# A minibinder for the archaeal UPF0147 protein 2C9_orf22

Target sequence (possibly one domain of the protein): MSAENLENIRQAVAILQTLANDNVIPRNVRRSIKSVIDTLNDGSLTPAVRAANAIAALEEIAQDPNVPSYARVTLWNAFSYLERIREA

Starting binder, 89 residues: SREERIRATFERRLRIMLFLLRPFLSEEQLEELREIMEEFGETGDEEALREALERLIEKIREREGEEAAELVKEVAYSFVEMHVDLLRQ

Predicted structure:
């Protein structure tokens, strides 16, 4: 269960890194995505806390109308991995 | 309670989905999608959901184009699968 949570985090990070490196994505959105990645990689926090913080940040990114449609599918996929993270 | 957590998760996911789709849909289309998903959340009827969702997707394709229709299709069916999985936990 804990290993499954960490794997879901790794999957979400990998997905979000593709957007963080995509120059078609507006710079402010790329910066926000990098901040989410930093949160997910914060080893001082439990996976559940990292996921909760990342989910809140993704909700804010989703409100930005400048995020293109293809990136929204990617964001949803990253969100789907994070929503799988549960406390035991 | 478990039922309250499931409802809260459903509403959170629905809000995120609608925010992701908002720039590509009219307010009428967003409300129709919300209603379809709320009815699915109440009934669990996947066949009724599919029929209503496919009708909405085709209307979106005609009015807003292929890009919007494909976005809705991918995200909405993913939402449904996630909810079905949540119910089975």

The site was a helical surface of 2C9_orf22. Target Trp76 lay in the middle, with the nonpolar Ala62, Val73, Leu75 and Phe79 nearby. The target also presented two acids, Glu59 and Glu83, along with Gln63, Ser69, Arg72 and Ser80. The starting binder met this surface with its first and fourth helices.

All structures and effects on binding described here were computed, so they are plausible estimates rather than measurements. Each step made one substitution in the reference, meaning the best design up to that point, and was compared with it.

## 1. R15E

Binder Arg15, on helix 1, formed a salt bridge with target Glu59. Reversing its charge left the ranking about the same, and the starting design remained the reference. The new glutamate had no stable partner, while binder Phe19 gained packing against target Glu59. The salt bridge appeared dispensable in this background.

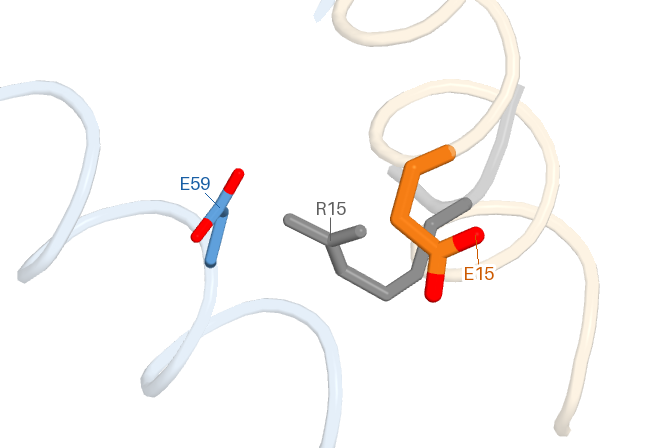
R15E near target Glu59, with the old side chain in gray, the new one in orange and the target in blue. Here and below, any dashes link polar atoms that lie close in one sampled model; the text goes by what most predictions agree on, which may be fewer bonds.

## 2. E67Q

On helix 4, binder Glu67 lay against target Ser69 and hydrogen-bonded to it. The glutamine variant was a far better predicted binder and became the reference. Gln67 only grazed the serine, and binder Leu71 now packed against target Val73. Removing a charge from the interface edge may have lowered the cost of shedding water, or let helix 4 settle more favorably.

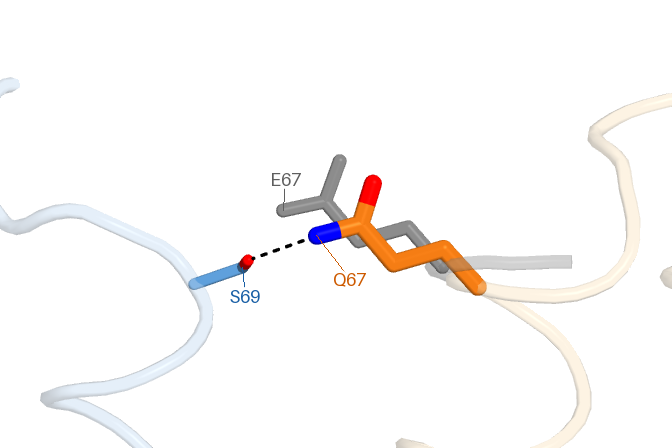
E67Q beside target Ser69.

## 3. F19Y

Binder Phe19, on helix 1, contacted target Glu59, Ala62 and Gln63, with a backbone hydrogen bond to Arg72. Tyrosine was predicted to strengthen binding and was carried forward. Its contacts were the same, so they did not explain the gain. Possibly a ring bearing a hydroxyl was better suited to its polar neighbors.

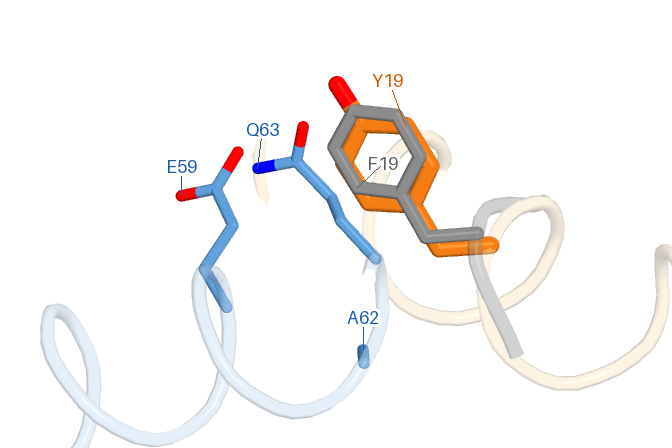
F19Y with target Glu59, Ala62 and Gln63.

## 4. L20E

Binder Leu20, on helix 1, nestled among target Ala62, Arg72, Leu75 and Trp76 and made a backbone hydrogen bond to Arg72. With glutamate there, the design ranked far worse and was set aside. The model could not place it reliably on the target, leaving its contacts unknown. Burying a charge in this largely nonpolar patch was the likely problem.

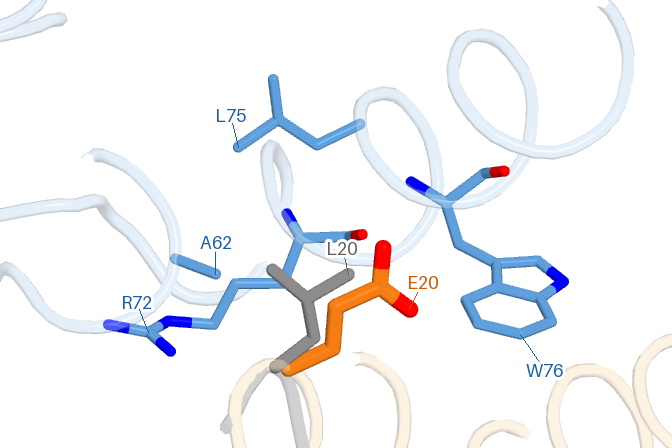
L20E laid onto the reference pose, with target Ala62, Arg72, Leu75 and Trp76.

## 5. R12A

In the reference, binder Arg12 reached from helix 1 to pack against target Ile55 and form a salt bridge with Glu83. Trimming it to alanine was expected to reduce affinity greatly, so arginine stayed. Ala12 made no lasting contact with the target, presumably because a methyl group offered neither the reach nor the charge.

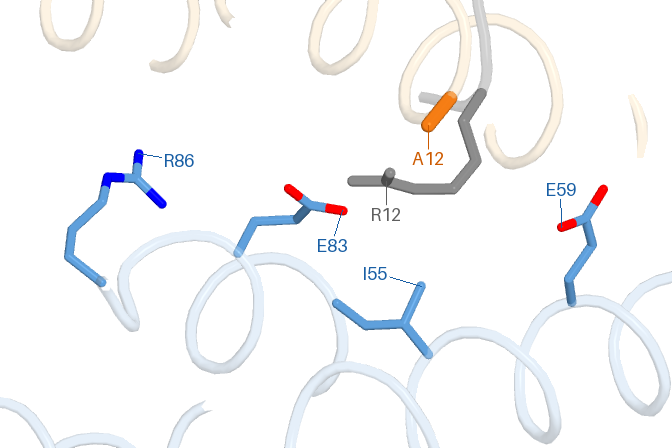
R12A with target Ile55, Glu59, Glu83 and Arg86.

## 6. R13K

Binder Arg13, also on helix 1, packed against target Phe79 and Glu83, formed a salt bridge with the latter and sat near the like-charged target Arg86. Lysine ranked worse and was not kept. It preserved the packing but lost the bridge, and binder Arg12 switched its own bridge from target Glu83 to Glu59. Leaving Glu83 without either partner probably accounted for the decline.

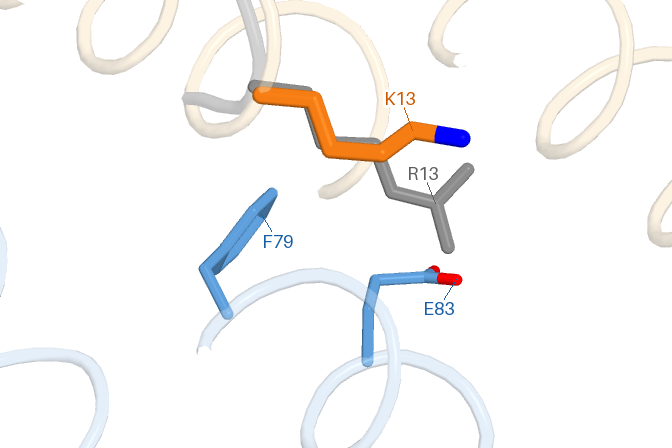
R13K beside target Phe79 and Glu83.

## 7. L20Q

This step put glutamine in place of binder Leu20, amid target Ala62, Arg72, Leu75 and Trp76. By the model, the variant was far less likely to bind, and leucine was retained. Again no trustworthy bound arrangement emerged. Since a neutral amide also fared badly, the difficulty at this position seemed to extend beyond charge to polarity in general.

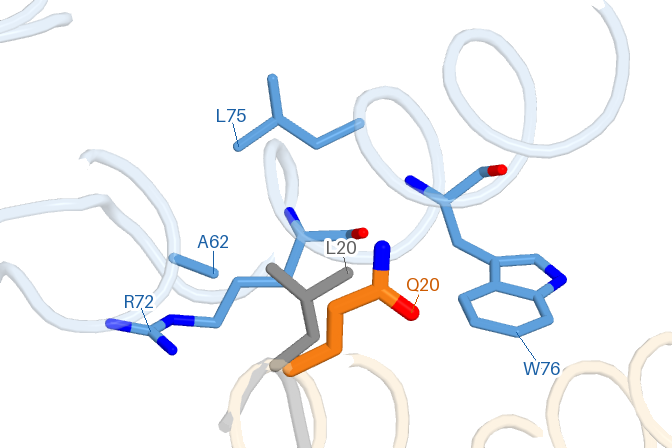
L20Q superimposed on the reference pose, with target Ala62, Arg72, Leu75 and Trp76.

## 8. Y19I

Binder Tyr19 rested against target Glu59, Ala62 and Gln63 and had a backbone hydrogen bond to Arg72. Isoleucine made a poorer predicted binder, leaving the reference unchanged. It held on to Glu59 and Ala62 but lost Gln63 and the hydrogen bond, suggesting that a short, branched side chain could not span the ring's footprint.

Elsewhere, binder Arg12 and Met82 lost packing with target Ile55 and Glu83, respectively. New contacts from binder Gln67 and Glu74 to target Ser69 and Val73 apparently did not compensate.

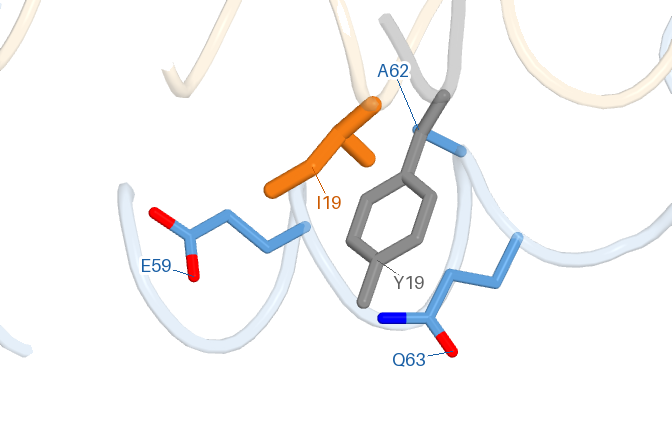
Y19I with target Glu59, Ala62 and Gln63.

## 9. Y19Q

Glutamine next replaced the same binder ring beside target Glu59, Ala62 and Gln63. The substitution was predicted to weaken binding sharply and was dropped. Gln19 merely brushed those residues and target Arg72, and binder Arg12 again lost its packing with target Ile55. Polarity alone seemed insufficient here without the broad surface of a ring.

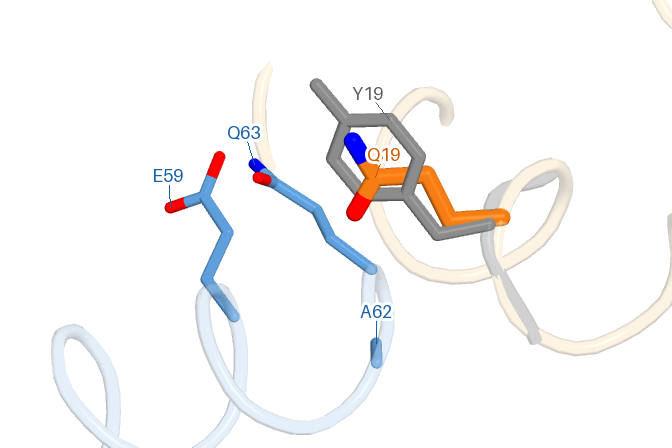
Y19Q with target Glu59, Ala62 and Gln63.

## 10. M17V

Binder Met17, on helix 1, leaned against target Trp76. The valine variant ranked far worse, so methionine remained. Val17 still touched the tryptophan, and the contacts gave no explanation. Valine is shorter, less flexible and less favorable in a helix, any of which might have mattered.

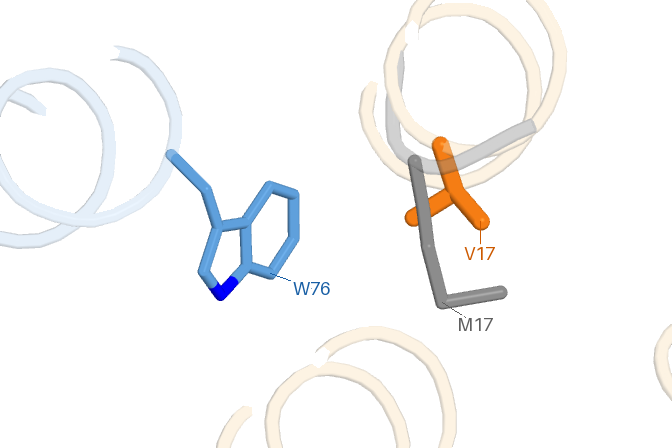
M17V next to target Trp76.

## 11. R15L

Binder Arg15, still paired with target Glu59, was changed to leucine. A large reduction in affinity was expected, and the reference stood. Leu15 made only glancing contact with Glu59, and binder Tyr19 lost its packing on that residue. Because glutamate had been tolerated in step 1, the missing bridge was unlikely to be the whole cause. The position may favor polar side chains, although the two substitutions were made in different backgrounds.

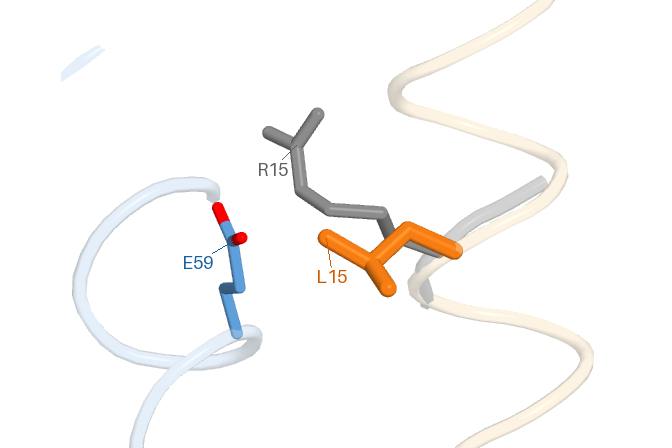
R15L near target Glu59.

## 12. F79S

The binder's own Phe79, on helix 4, packed against target Trp76. Serine made the design less likely to bind, by the model, and was not adopted. Ser79 stayed in contact with the tryptophan, which binder Arg13 now also touched. A small polar side chain probably covered the indole less well than a phenyl ring had.

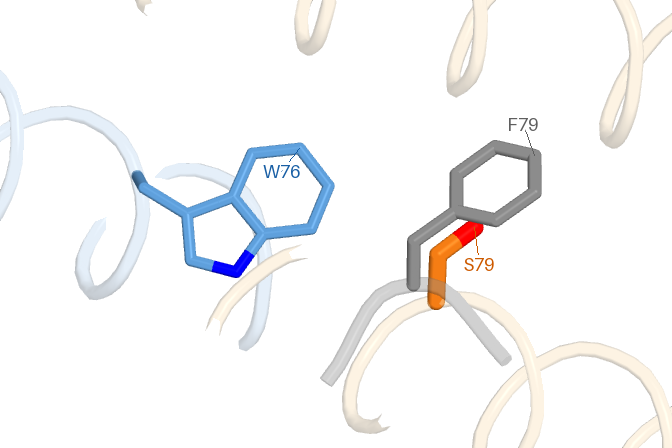
Binder F79S beside target Trp76.

## 13. R12E

This substitution reversed the charge of binder Arg12, which had met target Ile55 and paired with Glu83. The result was a far poorer predicted binder and was discarded. Glu12 lost both interactions and placed its negative charge near target Glu83, likely turning an attraction into a repulsion.

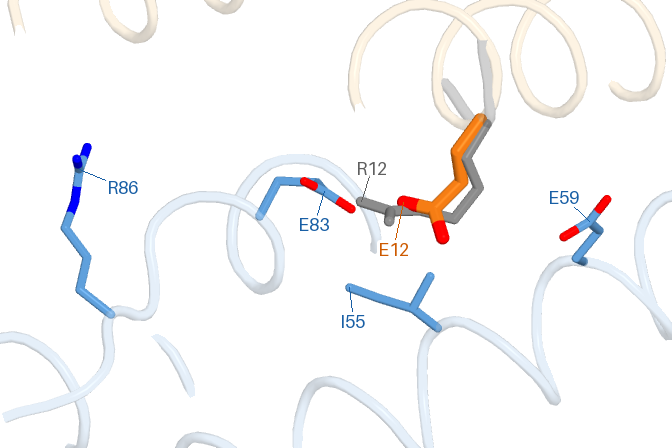
R12E with target Ile55, Glu59, Glu83 and Arg86.

## 14. R12W

Tryptophan then took the place of binder Arg12 beside target Ile55 and Glu83. It ranked far worse, and arginine was kept. Trp12 packed against target Ile55 and Phe79 but could form no salt bridge. Binder Arg13 lost its packing with target Phe79, and binder Tyr19 its backbone hydrogen bond to target Arg72.

On helix 4, binder Leu71 traded target Val73 for Ser69, where binder Gln67 also gained packing and a hydrogen bond. The added bulk seemed to shift the interface without making up for the missing charge.

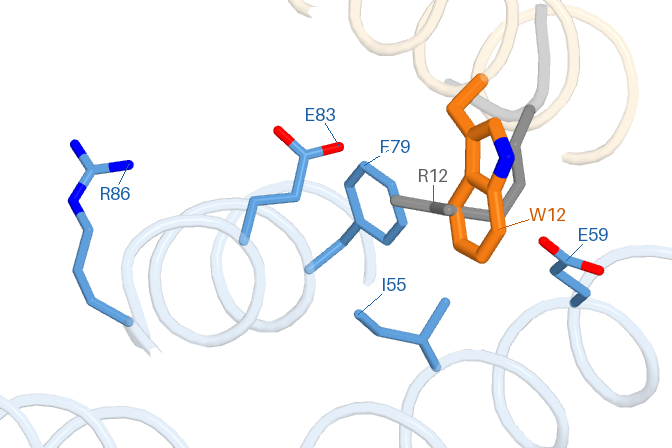
R12W with target Ile55, Glu59, Phe79, Glu83 and Arg86.

## 15. L71S

Binder Leu71, on helix 4, had packed against target Val73 since step 2. Serine was expected to enhance affinity, and this variant became the reference. Ser71 scarcely reached the valine, while binder Glu74 gained packing against it. A smaller residue may have let the helix sit more comfortably, though this exchange of contacts did not establish the cause.

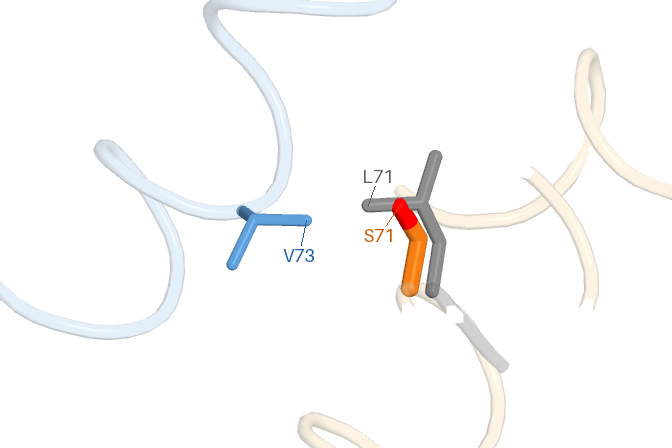
L71S next to target Val73.

## 16. R12K

Binder Arg12, with its contacts to target Ile55 and Glu83, was replaced by lysine. Predicted binding was essentially unchanged, so the reference kept arginine. Lys12 reproduced both the packing and the salt bridge. Taken with the alanine, glutamate and tryptophan variants, this suggested that the position needed a long, positively charged side chain.

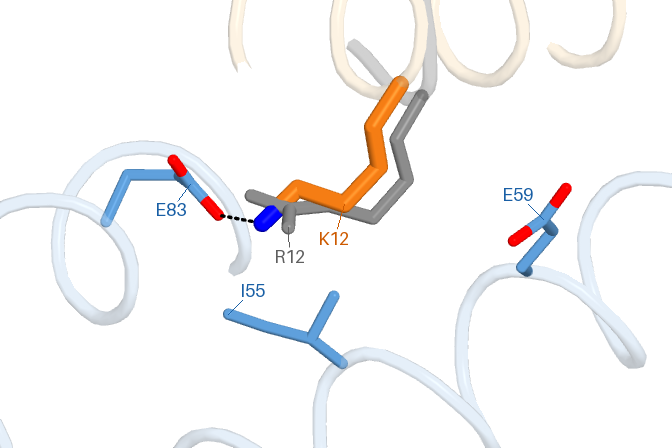
R12K with target Ile55, Glu59 and Glu83.

## The final design and what the target wants

The best design overall carried E67Q/F19Y/L71S. It ranked far better than the start, and its interface was predicted with confidence.

Final sequence: SREERIRATFERRLRIMLYLLRPFLSEEQLEELREIMEEFGETGDEEALREALERLIEKIREREGEQAAESVKEVAYSFVEMHVDLLRQ

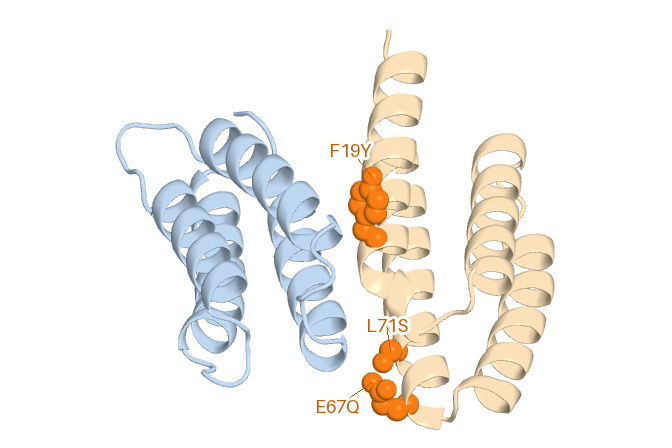
The final complex, with the target in pale blue, the binder in pale orange and the E67Q/F19Y/L71S side chains as orange spheres.

The predictions favored a nonpolar center around target Trp76, with leucine at binder position 20, methionine at 17 and phenylalanine at 79. Binder Ile16, Val75, Ser78 and Met82 also contacted that tryptophan, and binder Pro23 and Phe24 met target Arg72, but none of these was varied.

Around that center, the model preferred an aromatic ring at binder position 19, tyrosine above phenylalanine, lying across target Glu59, Ala62 and Gln63. It also favored two salt bridges to target Glu83, from arginine or lysine at binder position 12 and from arginine at 13. Near target Ser69 and Val73, light contact from a neutral glutamine at binder position 67 and a small serine at 71 ranked better than the original residues.

By these predictions, a binder should avoid polar residues at 20, valine at 17, serine at 79, leucine at 15, lysine at 13, and the loss of either the ring at 19 or the positive charge at 12.